# An antibody Fv against the mechanosensitive channel MscS

The starting design is an antibody Fv that sits across strands and loops of MscS, a mechanosensitive ion channel protein from Metallosphaera.

Target sequence, possibly a single domain: MFEVLLGVQTDPQRIRDIFKDMVNVLEGICSPVRIGASFLCSPSPSSLITVYLAEQEMRPMYLAFRIKSKDSQDIVNFSEKINLKLKDYGVHPTLINSDSTSL

Starting design: VH: QVQLQQSGPRLVRPSQTLSLTCAISGDSVSSEYAIWSWIRQSPSRGLEWLGRTYYDDEWINEYAVSVKSRITVNPDTSRNQFTLQLNSVTPEDTALYYCARKDFFTTPPGFAYWGQGTLVTVSS VL: QSALTQPASVSGSPGQSITISCTGTSSNIGNYNEVTWYQQHPDKAPKVLLYYVSRRASGVSSRFSGSKSGNTASLTISGLQAEDQADYHCSSADEDDGVVFGGGTKLTVL

A model of the two together, with the target as the first chain:
């Protein structure tokens, strides 16, 4: 199982606004469903995207996109599609190490 | 084609445990893209979501606040089914019980697949 | 008490338009675009009509449309037909309670 964590850091209110609009952010990629504090959706039979609001120590929260797949090409493809959609919101994601130990 | 077939008793006495089973055909209960839910319907309260189970690296359960202390939803991969247990029932638990599947794959995210329903009466 | 408020009944004549409301809070309808409408005929399980507030499920007539404003979602049925006589349920994702439903609306076609 391959995995990447993408994060968007910008003004906290803007992060919340993008999070609430996730149905439109992921349009054409998958159909997100709210489960707990996250959105979940599967863009392909082998893939899962989880979207949540996350905090870093001593920093404002960020919008996280966790992409998991049995196919490493899916990681690349869906990361690129998410990046393109986020451009419409004037932001871009960066790779996030959810553990402060590595990039 | 996904189909859900329910089974279980139609009469349960107060204070006992209500147990229902939902057998799945056309897909696996361990599908990483399906959410398996129990929903009940009564004239006085309409539709009421009770809880769900789904797989994301492990089995994850969530339950409605109103029944959280009494409910368990369990997957059974060997029989390709999932179950409802509702403990300490009262006449207020009398309802038509449905199992349902919600997809978060590219299909619509609503409850698109429903079992046939089981009318459960809680009465002495 | 249902988490979302719907009128108990609505009626209309063939050819008319009717609207069914569904009112919640900011913790469900207000802040999230996961409103789903279900049609339920007697002795049948509910069937998805609309999802994400306004998107029609496959095979659903364009006579069914949806919208929301603030904490209230609306289902509109135009060109009312006899087969539209059914119960209609709204649901929404909720911050605290997974999925919440309305109490249901019985539509009578006169």
């Amino acid at each position: 199982m391959f995995e990447v964590l993408l994060g968007v850091q910008t003004d906290p209110q803007r992060i919340r606004d993008i999070f609430k609009d996730m149905v439109n952010v992921l349009e054409g990629i998958c159909s997100p469903v709210r489960i707990g504090a996250s959105f979940l959706c599967s863009p392909s039979p082998s893939s899962l995207i989880t979207v949540y609001l996350a905090e870093q120590e001593m920093r404002p929260m960020y919008l996280a996109f966790r992409i998991k797949s049995k196919d490493s090409q899916d990681i690349v493809n869906f990361s690129e599609k998410i990046n393109l959609k986020l451009k419409d919101y004037g932001v871009h994601p960066t790779l996030i190490n959810s553990d402060s130990t590595s990039l | 084609q996904v189909q859900l077939q329910q089974s279980g008793p139609r009469l349960v006495r107060p204070s006992q445990t209500l147990s229902l089973t939902c057998a799945i055909s056309g897909d696996s209960v361990s599908s990483e893209y399906a959410i398996w839910s129990w929903i009940r319907q009564s004239p006085s309260r309409g539709l009421e979501w009770l809880g769900r189970t789904y797989y994301d690296d492990e089995w994850i359960n969530e339950y409605a606040v109103s029944v959280k202390s009494r409910i368990t939803v369990n997957p059974d991969t060997s029989r390709n089914q999932f179950t409802l247990q509702l403990n300490s029932v009262t006449p207020e638990d009398t309802a038509l019980y449905y199992c349902a599947r919600k997809d978060f794959f590219t299909t619509p995210p609503g409850f698109a697949y429903w079992g046939q329903g089981t009318l459960v009466t809680v009465s002495s | 008490q249902s988490a979302l408020t719907q009128p108990a009944s609505v009626s209309g004549s063939p050819g008319q338009s009717i609207t069914i409301s569904c009112t919640g809070t900011s913790s469900n309808i207000g802040n999230y675009n996961e409103v789903t409408w279900y049609q339920q005929h007697p002795d049948k399980a509910p069937k998805v009509l609309l999802y994400y507030v306004s998107r029609r499920a496959s095979g659903v007539s364009s006579r069914f449309s949806g919208s929301k404003s603030g904490n209230t979602a609306s289902l509109t049925i135009s060109g009312l037909q006899a087969e539209d006589q059914a119960d209609y349920h709204c649901s929404s994702a909720d911050e605290d309670d997974g999925v919440v439903f309305g109490g249901g609306t019985k539509l009578t076609v006169l």

Numbering is sequential along each chain. Heavy Phe104 lies against a patch including target Val33, Leu40 and Leu48, while heavy Asp56 and Asp57 pair with target Lys68. Light Tyr32 and Glu34 meet target Arg34.

All structures here are computed, and calculation rather than experiment decides whether a mutation helps, hurts or leaves binding alone. Each step builds on the running best, and only improvements carry forward.

## The contacts around target Ile35, Lys68 and Lys20

Step 1, heavy I35W with light E34W, is predicted to bind far worse. Heavy Ile35 originally touches target Ile35, and light Glu34 rests on target Val33 and Arg34, hydrogen bonding to the latter's backbone. The variant cannot be placed reliably. Two tryptophans may be too bulky, though neither is tested alone.

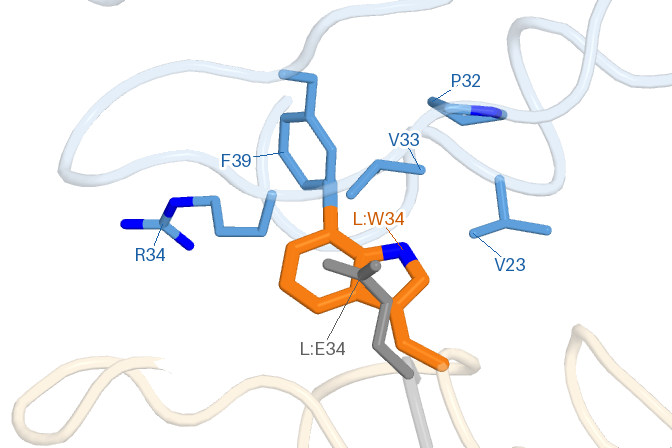
Light E34W near target Val33, Arg34 and Phe39, with the old side chain gray, the new one orange and target residues blue. Throughout, dashed lines are the polar contacts of just the one model drawn; only those that persist from model to model count as bonds in the text.

Step 2 makes heavy D57I/P109L, and predicted binding is far worse. Isoleucine cannot keep heavy Asp57's salt bridge to target Lys68, and replacing heavy Pro109, which only grazes target Val33, could reshape its loop. Without a dependable model of the complex, either could be responsible.

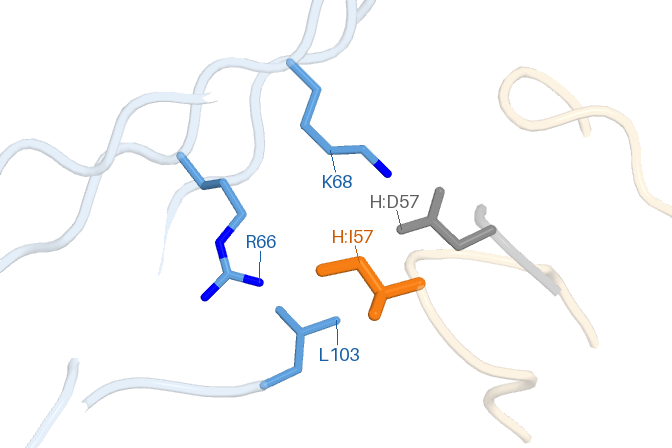
Heavy D57I beside target Arg66 and Lys68.

With light N31I, step 3 is also predicted to bind far worse. The asparagine lies against target Lys20, whereas the mutant finds no convincing placement. A polar side chain plausibly suits this charged neighbor better than a hydrophobic one.

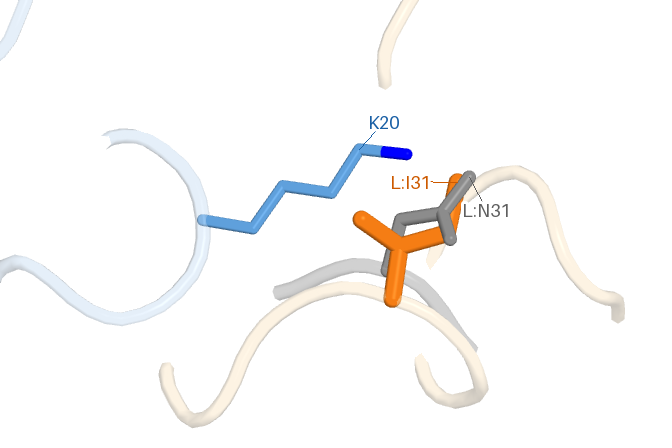
Light N31I next to target Lys20.

Step 4, heavy D57E/T107N, leaves predicted binding about the same, so the start remains the running best. Heavy Glu57 preserves the salt bridge to target Lys68 but sits near the like-charged target Glu3. Heavy Thr107 only brushes target Ser31, and its replacement makes no lasting contact, so little seems lost.

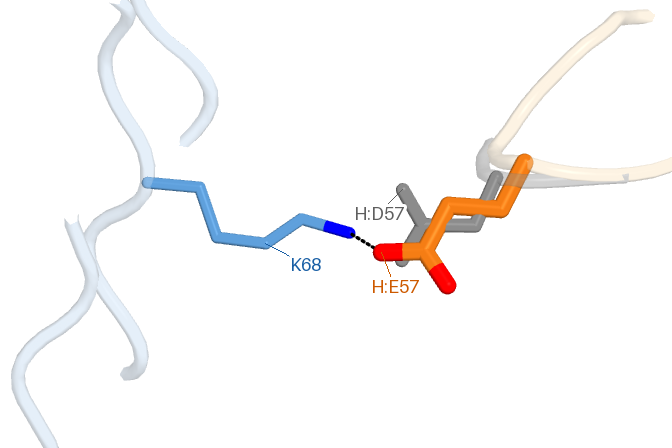
Heavy D57E facing target Lys68.

## The hydrophobic patch and the target's Pro45 loop

Step 5, heavy F104L, is predicted to bind better and becomes the running best. Leucine gives up packing against target Cys41, Ser42 and Leu48, but retains Val33, Leu40 and a backbone hydrogen bond to Ser42. Elsewhere, heavy Phe105 reaches target Pro43, heavy Thr107 hydrogen bonds to target Ser31, and light Tyr32 meets target Lys20. A smaller hydrophobic side chain may let the surrounding loops settle closer.

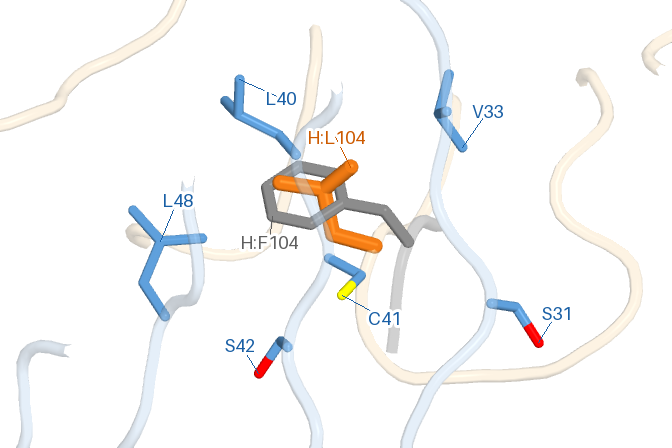
Heavy F104L among target Val33, Leu40, Ser42 and Leu48.

Heavy Y33N/Y54K, in step 6, makes no clear difference to predicted binding. Heavy Asn33 replaces tyrosine's packing on target Pro45 with hydrogen bonds to that residue's backbone and to target Ser42. Heavy Lys54 keeps contact with target Leu40 but loses target Ile35. The polar gains may offset the lost packing.

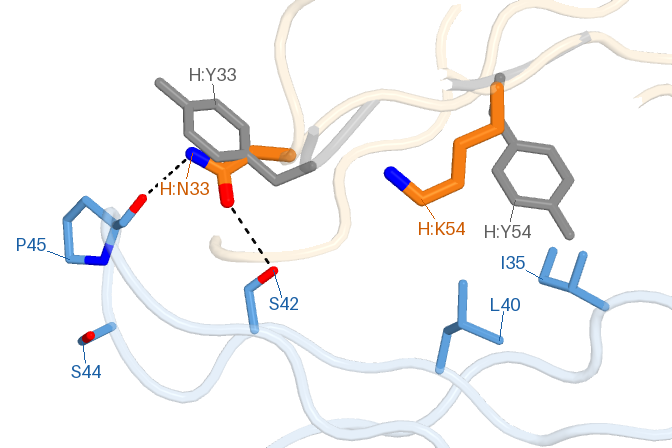
Heavy Y33N/Y54K with target Ile35, Leu40, Ser42 and Pro45.

Step 7 combines heavy L104W with light N31Y and is predicted to bind far worse. It replaces the leucine lying on target Val33 and Leu40 and the asparagine beside target Lys20, and no trustworthy arrangement emerges. Crowding is plausible at either site, and step 3 already shows that light position 31 is sensitive.

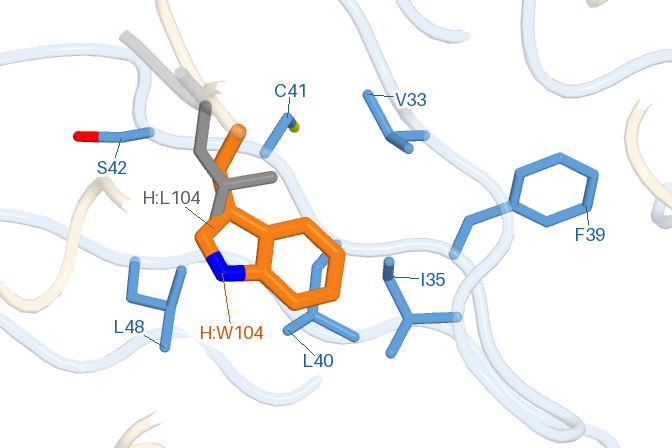
Heavy L104W, overlaid on the earlier design's pose, near target Val33, Leu40 and Leu48.

In step 8, heavy I35F is predicted to bind worse. Phenylalanine still touches target Ile35, and heavy Tyr33 gains target Leu48. However, heavy Asp56 loses its salt bridge to target Arg66, heavy Leu104 its backbone bond to target Ser42, and heavy Phe105 its contact with target Pro43. The larger ring seems to keep its own contact while displacing others.

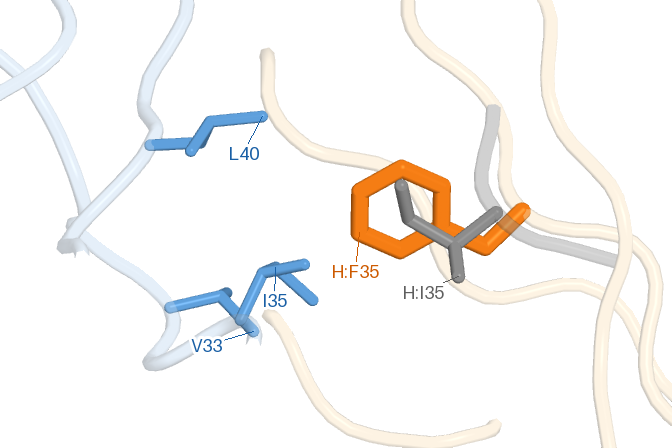
Heavy I35F beside target Val33, Ile35 and Leu40.

Step 9 brings heavy Y33L/P109G, which is predicted to bind better and carries forward. Locally, little changes: heavy Leu33 still rests on target Pro45, and heavy Gly109, like the proline, skims target Val33. Farther off, heavy Glu32 gains a salt bridge to target Lys68, heavy Asp56 a hydrogen bond to target Thr50, and heavy Pro108 contact with target Ser31.

In exchange, heavy Ile35 leaves target Ile35, heavy Lys102 leaves target Val33, and heavy Leu104 loses its backbone bond to target Ser42. This suggests a favorable shift of the loops, which cannot be assigned to either mutation alone.

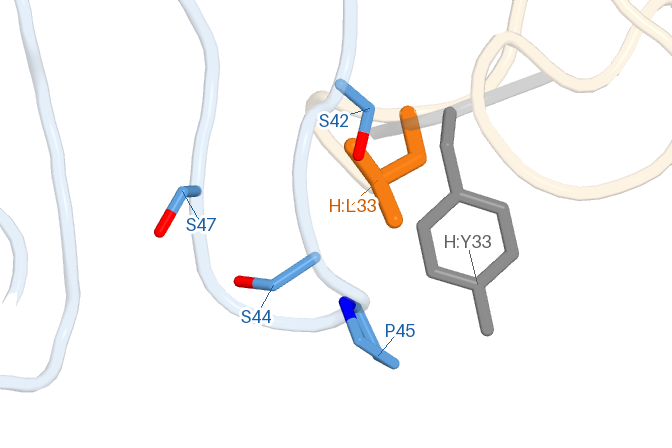
Heavy Y33L near target Ser42, Ser44 and Pro45.

## The base of heavy CDR3 and the charges around target Lys68

Step 10, heavy K102M/A112D, is predicted to bind better and becomes the running best. Neither position holds a stable contact with the target before or after, so contacts do not explain the gain. The pair lowers the binder's net charge and might alter how the loop is supported.

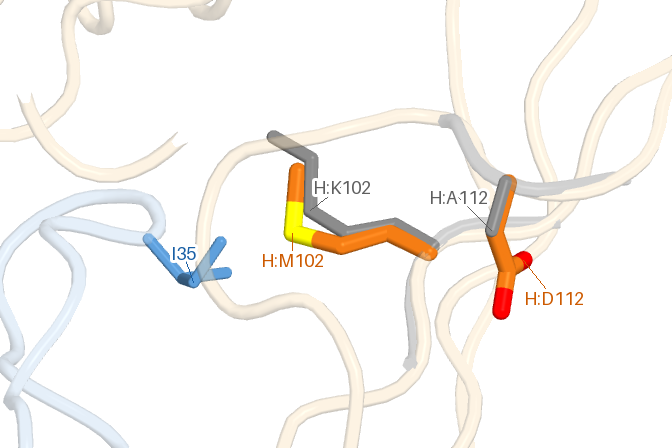
Heavy K102M/A112D shown with target Ile35.

Step 11 tries heavy D57S/M102I, with predicted binding essentially unchanged. Heavy Ser57 trades the salt bridge to target Lys68 for a hydrogen bond and removes a negative charge near target Glu3, effects that may cancel. Heavy Ile102, like the methionine, makes no persistent contact, while heavy Leu104 regains target Val33.

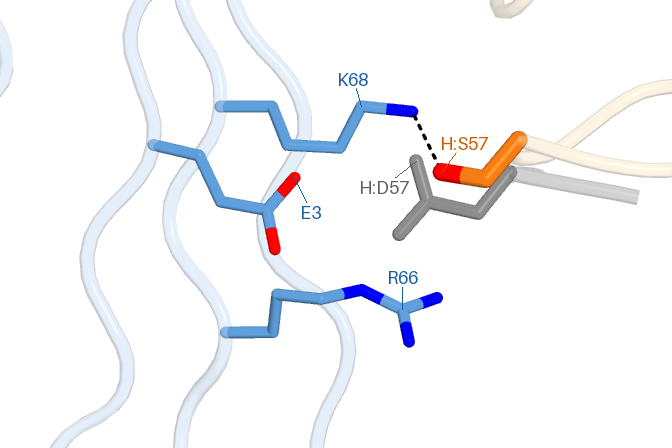
Heavy D57S among target Glu3, Arg66 and Lys68.

Heavy E32R, in step 12, is expected to bind about as well as the running best. The salt bridge to target Lys68 becomes a meeting of like charges, and heavy Asp56 loses its bond to target Thr50. New packing between the arginine and target Met1 may compensate.

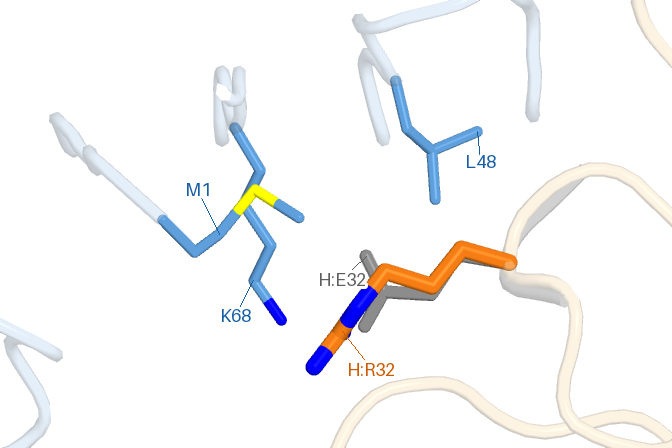
Heavy E32R with target Met1, Leu48 and Lys68.

## The heavy CDR3 contacts and light CDR1

Step 13, heavy L104S, is predicted to bind worse. Leucine presses against target Leu40, whereas serine hardly reaches target Ser42 and Leu48. Serine is probably too small and polar to cover this hydrophobic surface.

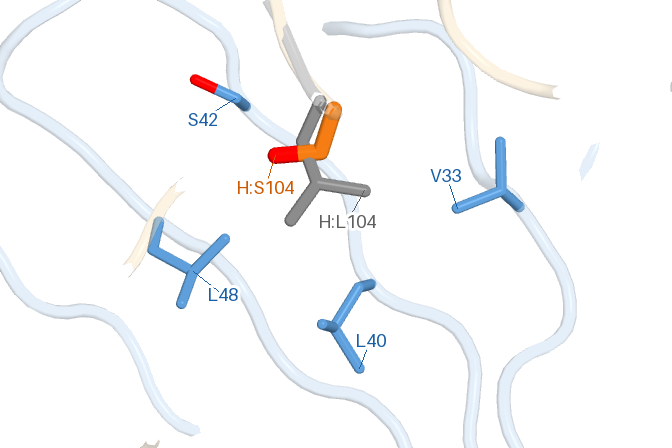
Heavy L104S near target Leu40, Ser42 and Leu48.

Step 14 pairs heavy F105Y with light Y32S, and predicted binding stays about level. Heavy Tyr105 covers target Ser42 through Pro45, just as phenylalanine does. Light Ser32 gives up a hydrogen bond to target Arg34 and packing on Arg34 and Phe39, while heavy Leu104 picks up target Val33. The light tyrosine appears less essential than its contacts suggest.

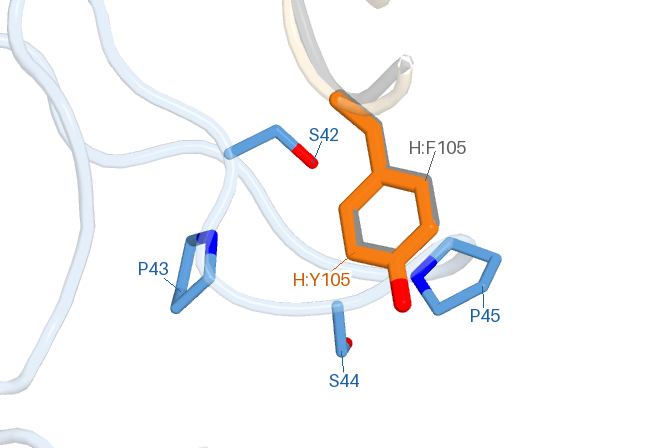
Heavy F105Y along target Ser42, Pro43, Ser44 and Pro45.

Step 15 makes heavy F105Y alone and is again predicted to bind about the same. Both rings lie along target Ser42 through Pro45, so the added hydroxyl seems neutral. That makes it unlikely that this mutation hides a large cost of light Y32S in step 14.

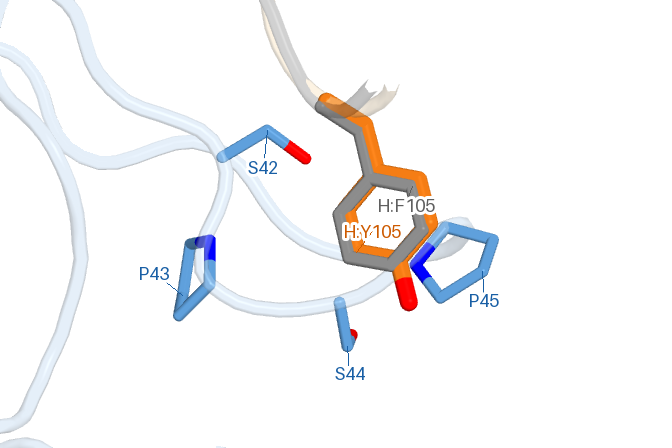
Heavy F105Y beside the target loop from Ser42 to Pro45.

## The whole interface

The overall best is the design from step 10. It carries heavy Y33L/K102M/F104L/P109G/A112D with an unchanged light chain, has a confidently modelled interface, and is predicted to bind far better than the start.

Final design: VH: QVQLQQSGPRLVRPSQTLSLTCAISGDSVSSELAIWSWIRQSPSRGLEWLGRTYYDDEWINEYAVSVKSRITVNPDTSRNQFTLQLNSVTPEDTALYYCARMDLFTTPGGFDYWGQGTLVTVSS VL: QSALTQPASVSGSPGQSITISCTGTSSNIGNYNEVTWYQQHPDKAPKVLLYYVSRRASGVSSRFSGSKSGNTASLTISGLQAEDQADYHCSSADEDDGVVFGGGTKLTVL

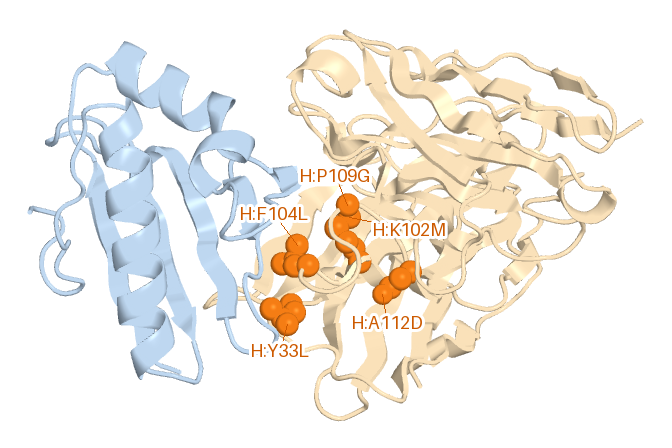
The final complex, with the target pale blue, the binder pale orange and side chains that differ from the start as orange spheres.

The predictions favor a medium-sized hydrophobic side chain at heavy position 104, over target Leu40, where leucine outperforms both phenylalanine and serine. Along the target's Pro45 loop, either phenylalanine or tyrosine suits heavy position 105, and leucine serves at heavy 33. Heavy Y33L/P109G and K102M/A112D are supported only as pairs.

Around target Arg66 and Lys68, the models favor acidic or polar partners. Heavy Asp56 bridges both, and heavy position 57 accepts aspartate, glutamate or serine in the combinations tried, while the salt bridge from heavy Glu32 appears dispensable. On the light chain, they favor keeping Asn31 and Glu34, the latter bonded to the backbone of target Arg34.

The changes to avoid, by these predictions, are aromatic bulk at heavy position 35 and hydrophobic replacements at light 31. Tryptophan at heavy 104 or light 34, and heavy D57I and P109L, also look risky, although each appears only alongside another mutation.